# Designing a minibinder against a RelE/StbE family toxin

The target is a type II toxin-antitoxin system mRNA interferase toxin of the RelE/StbE family, from Hyphomicrobiales.

Target sequence: MAEPKTSAENNEIKWELAPGFKDSWKKYLKTNSGIKEAMREFDRCKRAVPPIQLPGKMKDHKLDGPLKGYYDCHLDDDVILIYKPIGNGGYKLFRLCEHADLKGPKARILVSHLK

Starting binder: QEEKEKDFKKIKRKFKKILKKVNKKIDEFDKKEDDIEVFLLAREAYYYFEKFNSKDLSEEDKEYYLKKIKKILDKARKLVKKRKKKQ

Predicted structure:
């Protein structure tokens, strides 16, 4: 038995954009032409019913240490997306950044901006 | 039995022209706009566009998805217009 309108709402993804996400998107879009295609794939996989695992090249995974509770995936050479699931099948997009930003003192600075 | 099949064909013709226009507009927002909010609206519109094209939908279901797409595209259009004024 199909529930057309309720089923559509149950599969609807909700995006939240953290402060700073838009600026990081603009920054990396200038230098990394691949990030739009990677985000199309991210969106396609997350909207699937059930959600599809991201391609292996995107190296989707949970983060540890100061960033425990967040996820990252690779959008392009040395560009990563920091994100977190939010209830009801939605996601919050926090930042595009580089691998170096996840290491040492930079990681603590990054975390202070994600909260 | 045959009345149901005739109804599906009538619904299909009704929406054919609309589908072409909608697909073209979604594609324009997806490919030509760099603003992340417009980009994500285009992705949402594609999601409902795929639902709209699924088999065995009633006319009511197709109207529902089309209404969703139109609201999303209107939102995207307003955002693009607002961003161009700031430039």
């Amino acid at each position: 038995m199909a529930e057309p309108k309720t089923s559509a709402e149950n599969n609807e993804i909700k995006w939240e954009l953290a402060p700073g996400f838009k600026d990081s998107w603009k920054k990396y879009l200038k230098t990394n032409s691949g990030i739009k295609e990677a985000m199309r794939e991210f969106d396609r996989c997350k909207r699937a019913v059930p959600p599809i695992q991201l391609p292996g090249k995107m190296k989707d995974h949970k983060l540890d240490g100061p960033l425990k509770g967040y996820y990252d995936c690779h959008l392009d050479d040395d560009v990563i997306l920091i994100y977190k699931p939010i209830g009801n099948g939605g996601y919050k997009l926090f930042r595009l950044c580089e691998h170096a930003d996840l290491k040492g003192p930079k990681a603590r600075i990054l975390v202070s901006h994600l909260k | 039995q045959e009345e149901k099949e005739k109804d599906f064909k009538k619904i299909k013709r009704k929406f054919k022209k609309i589908l072409k226009k909608v697909n073209k507009k979604i594609d324009e927002f997806d490919k030509k706009e760099d603003d992340i909010e417009v980009f994500l609206l285009a992705r949402e519109a594609y999601y409902y566009f795929e639902k709209f094209n699924s088999k065995d939908l009633s006319e009511e279901d197709k109207e529902y998805y089309l209404k969703k797409i139109k609201k999303i595209l209107d939102k995207a259009r307003k955002l693009v217009k607002k961003r161009k004024k700031k430039q």

All structures and binding outcomes here are predictions, with no measurements behind them.

## R43K and E60D

What do R43K and E60D do to the starting binder? They weaken predicted binding, so it remains the incumbent, the best design so far. On helix 2, K43 still faces the like charge of target R40. On helix 3, the shorter D60 loses the salt bridge to target K5, a possible cause.

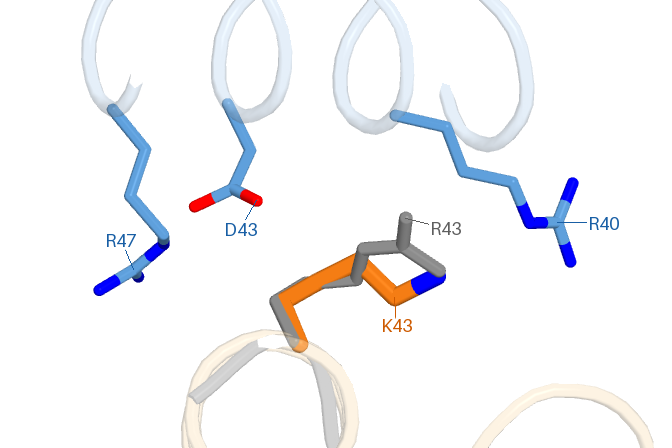
R43K near target R40, D43 and R47, with the old side chain gray, the new orange and target residues blue. Here and below, any dashes link polar atoms that lie close in one sampled model; the text follows the consensus of the predictions, so the two can differ.

## D34T and E44R

Should I expect D34T and E44R to leave binding intact? No, expect it to worsen. In the loop before helix 2, T34 keeps contact with target W25 and L29 but cannot form a salt bridge with K36. R44 turns repulsion from target E12 into a salt bridge, apparently without compensating.

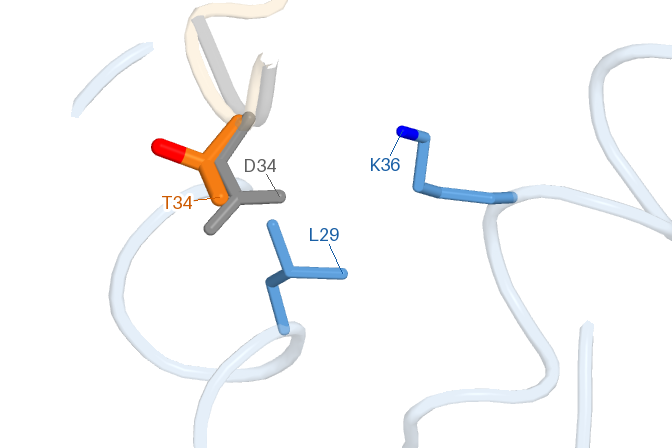
D34T beside target L29 and K36.

## Y46A and Y64W

What's the verdict on Y46A and Y64W? Favourable: predicted binding improves, and this variant becomes the incumbent. Position 46 makes no lasting contact either way. The larger W64 trades target K5 for M1, E3 and P4, and binder Y65 also reaches P4. Broader packing may explain the gain.

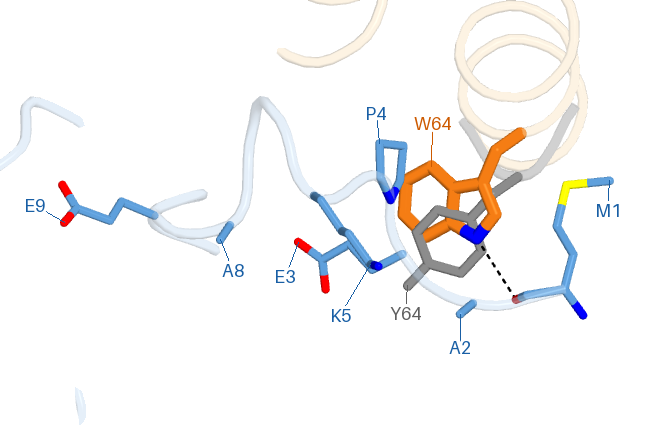
Y64W near target M1, E3, P4 and K5.

## D34Y and F39R

Can I order D34Y and F39R without risking binding? No, predicted binding drops sharply, and no reliable complex emerges. F39 lies against target K36, M39 and R40, where arginine would plausibly be repelled. Tyrosine also adds bulk where D34 meets target W25 and L29.

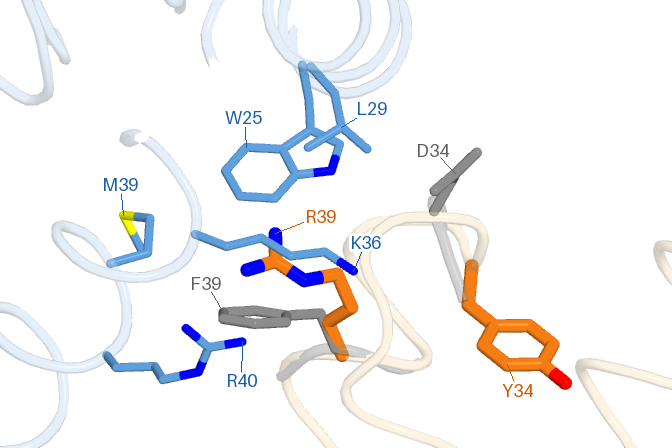
F39R and D34Y, overlaid on the incumbent's pose, near target W25, L29, K36, M39 and R40.

## D30M, R43S, E50D and K55R

Would ordering D30M, R43S, E50D and K55R give me a better binder? Yes, a better predicted binder, and all four carry forward. S43 removes a positive charge beside target R40 and hydrogen-bonds to target D43. On helix 1, M30 gives up its salt bridge to R40 but still rests against it, while D50 forms a new one. R55 has no persistent partner. Better charge matching around R40 may help, though no change is isolated.

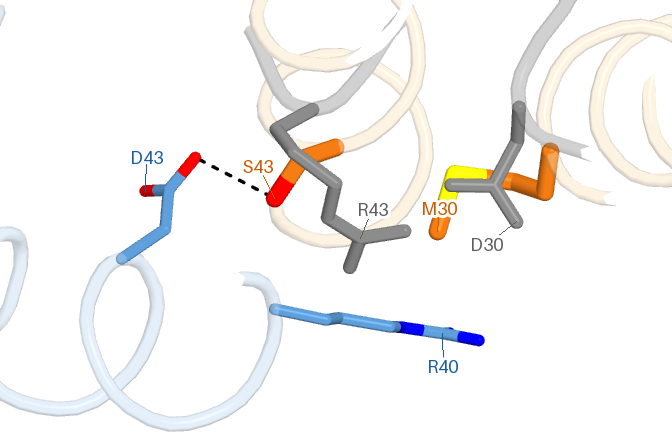
R43S and D30M beside target R40 and D43.

## I36F and Y47D

Does the variant with I36F and Y47D gain or lose affinity? It loses predicted affinity. F36 leaves target K22 and reaches L17, M39 and L93. D47 retains a hydrogen bond to target N10 but loses the ring's packing against N10, R44 and R47. That loss, or crowding at 36, could be responsible.

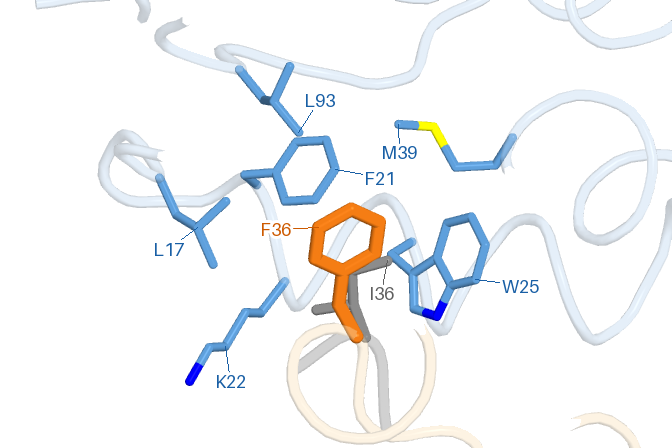
I36F among target L17, F21, K22, W25, M39 and L93.

## L40R and L57K

What do L40R and L57K do to binding? They greatly weaken it in the model. Binder L40 nestles against target W15 and M39. Arginine touches W15 and L17, but the binder shifts and loses backbone hydrogen bonds to target K36. Charge probably suits this hydrophobic patch poorly. K57, in a loop, only grazes target T6.

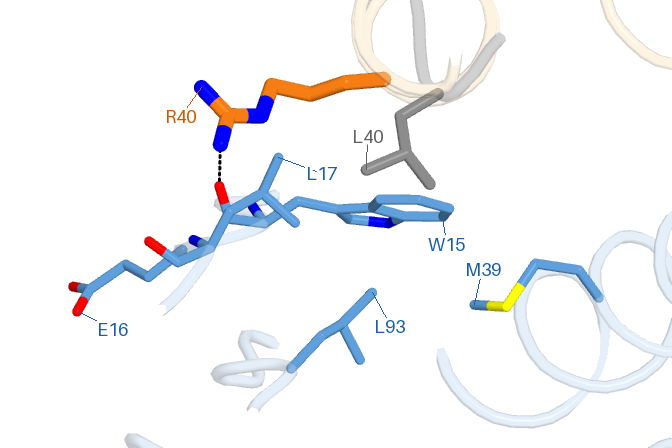
L40R near target W15, L17 and M39.

## L40Q and A46L

Should I expect L40Q and A46L to change binding? Yes, expect it to be much worse. Q40 keeps target W15 but loses M39, L46 finds no stable partner, and the binder moves. Even an uncharged polar group seems a poor substitute for leucine.

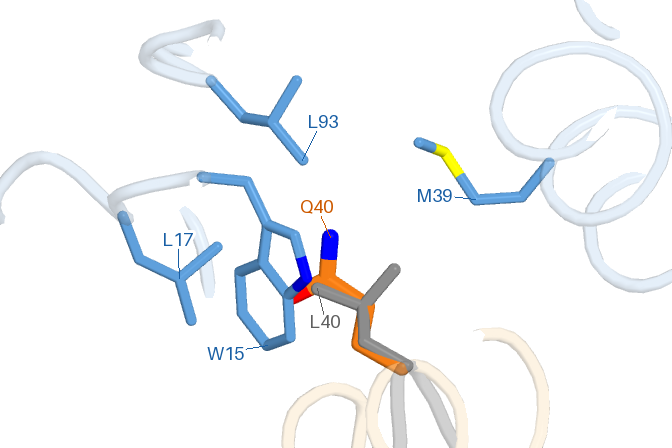
L40Q near target W15 and M39.

## I36V and D56Y

What's the verdict on I36V and D56Y? Neutral: predicted binding is about the same, and the incumbent stays. V36 preserves packing against target F21, K22 and W25, while loop position 56 remains uninvolved. Binder D34 loses its salt bridge to target K36, so that bond alone appears dispensable.

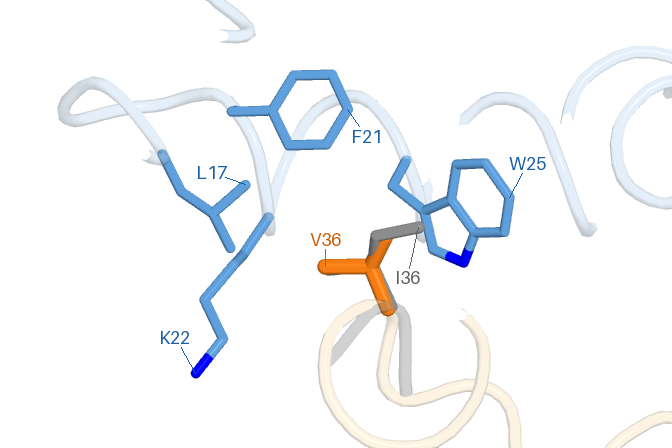
I36V against target F21, K22 and W25.

## D34F and S43D

Can I order D34F and S43D without risking binding? No, predicted binding falls steeply, with no dependable placement of the binder. Phenylalanine replaces a small acid beside target W25, L29 and K36, and the new aspartate would face the like charge of target D43. Either could be disruptive.

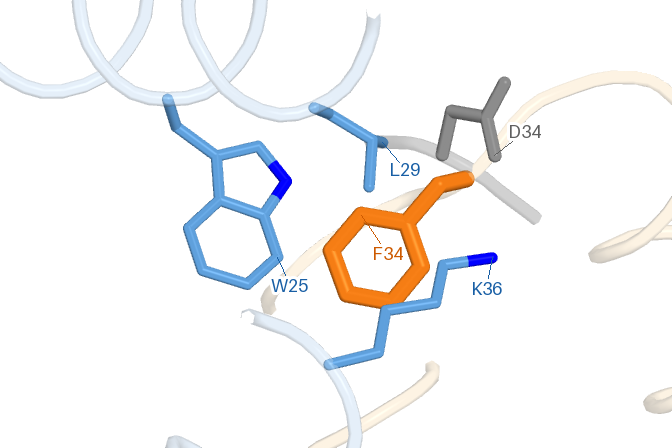
D34F, overlaid on the incumbent's pose, near target W25, L29 and K36.

## L40A, Y47V, D56E and L57F

Would ordering L40A, Y47V, D56E and L57F give me a better binder? No, a far worse one is predicted, in a shifted position. A40 retains only target W15, and V47 keeps target R47 but loses N10 and R44. E56 and F57 make no lasting contacts, which points toward the two shrunken side chains.

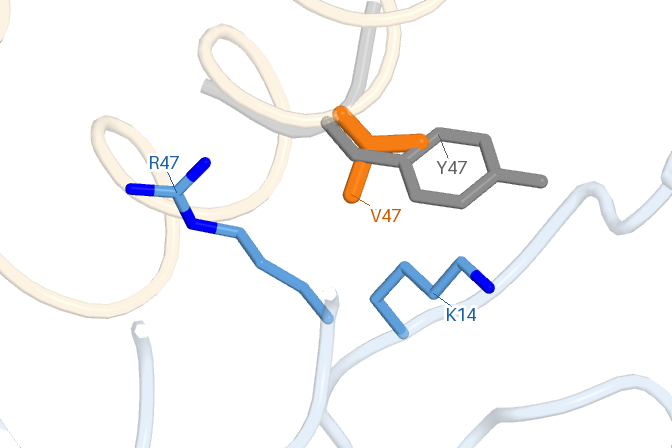
Y47V near target K14 and R47, with the old binder overlaid on the new pose.

## L40I and S43N

Does the variant with L40I and S43N gain or lose affinity? It loses a great deal of predicted affinity. I40 keeps target W15 but not M39. N43 touches target R40 and D43 without serine's hydrogen bond, and binder Y47 leaves target N10. Such conservative changes suggest that shape matters here.

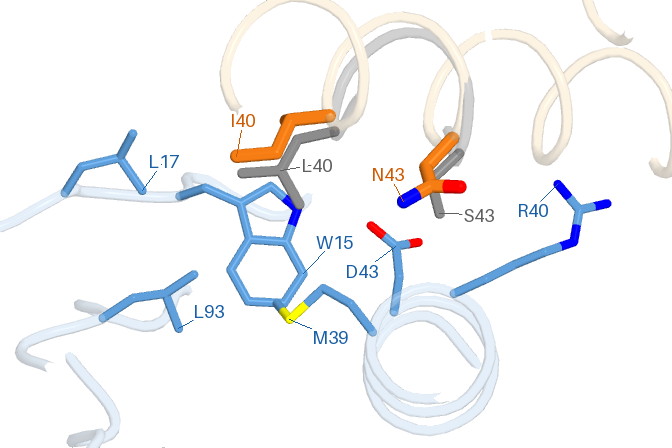
L40I and S43N near target W15, M39, R40 and D43.

## D34N, L40H, S43D and L57Q

What do D34N, L40H, S43D and L57Q do to binding? They weaken it severely in the model, and the binder shifts. N34 holds target K36 by a hydrogen bond instead of a salt bridge. H40 abandons target W15 and M39 for D43. Binder D43 pairs with target R47 but sits near target D43, and Q57 stays uninvolved. The new polar contacts apparently cannot replace hydrophobic packing.

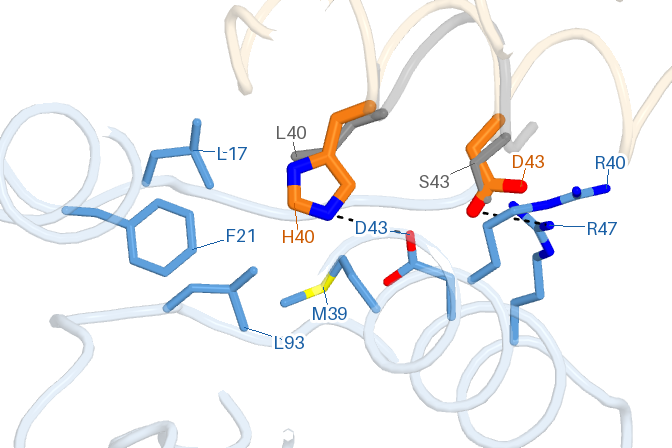
L40H and S43D near target M39, R40, D43 and R47.

## F39V and N53I

Should I expect F39V and N53I to change binding? Yes, expect an improvement, making this the incumbent. V39 keeps target K36 and trades M39 for W25, while I53 makes no stable contact. Binder S43 and A46 now rest against target R40, perhaps because valine allows a closer fit. The L40 contact with target M39 and the S43 hydrogen bond both disappear, so neither seems essential.

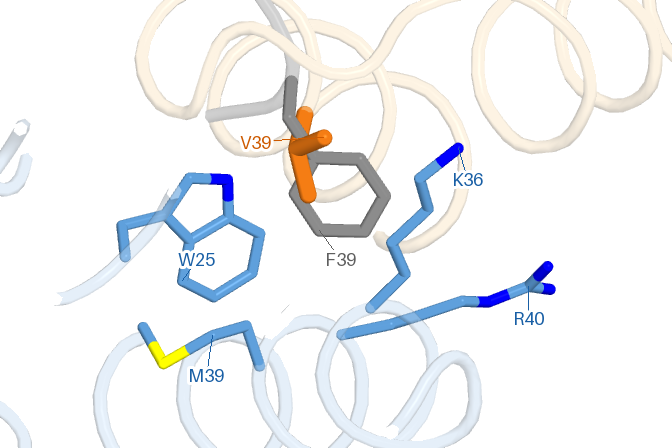
F39V near target W25, K36, M39 and R40.

## E33I, E44I, Y47L and Y48L

What's the verdict on E33I, E44I, Y47L and Y48L? Strongly unfavourable, with much weaker predicted binding. I33 keeps its backbone hydrogen bond to target K36. I44 gains target W15 but forfeits a salt bridge with R47. The leucines lose the tyrosines' hydrogen bonds to target N10 and E12, suggesting that this region needs polar partners.

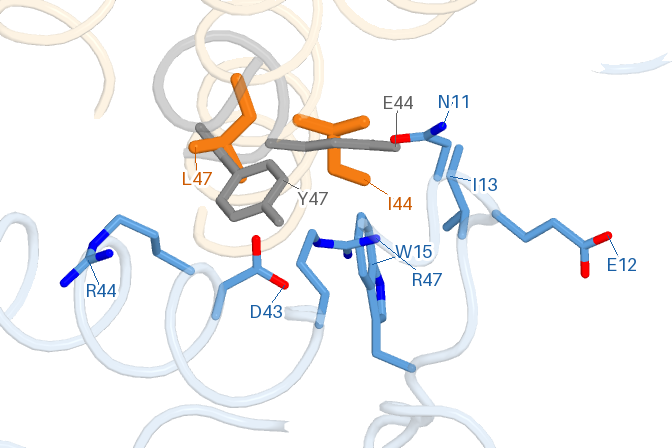
Y47L and E44I near target E12, W15, R44 and R47.

## R13K and V22A

Can I order R13K and V22A without risking binding? Yes, predicted binding holds roughly steady, and the incumbent stays. Both positions lie on helix 1, without lasting target contacts before or after.

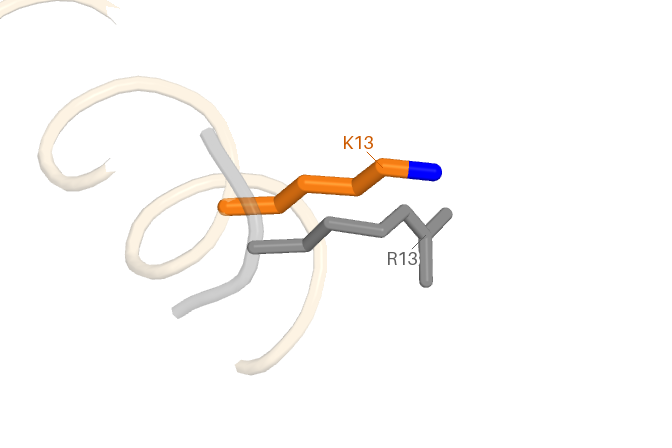
R13K, with no target residue close enough to draw.

## What this target wants

The best design carries D30M, F39V, R43S, Y46A, E50D, N53I, K55R and Y64W, and is predicted to bind far better than the start.

Final binder: QEEKEKDFKKIKRKFKKILKKVNKKIDEFMKKEDDIEVVLLASEAAYYFDKFISRDLSEEDKEWYLKKIKKILDKARKLVKKRKKKQ

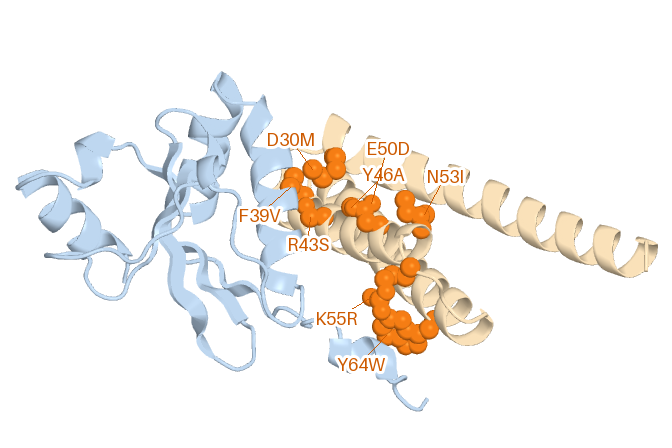
The final complex, with the target pale blue, the binder pale orange and changed side chains as orange spheres.

The predictions favor a hydrophobic face on helix 2: isoleucine or valine at 36 against target F21 and W25, valine at 39, and leucine at 40 against target W15. Around it, they favor small residues at 43 and 46 beside target R40, and acids at 34, 44 and 50 facing target K36, R47 and R40 respectively. Tyrosines at 47 and 48 combine packing with hydrogen bonds, while W64 covers target P4.

They disfavor replacing binder L40, D34 or Y47, or placing arginine at 39 or aspartate at 43. Because every variant combines changes, these preferences remain inferences.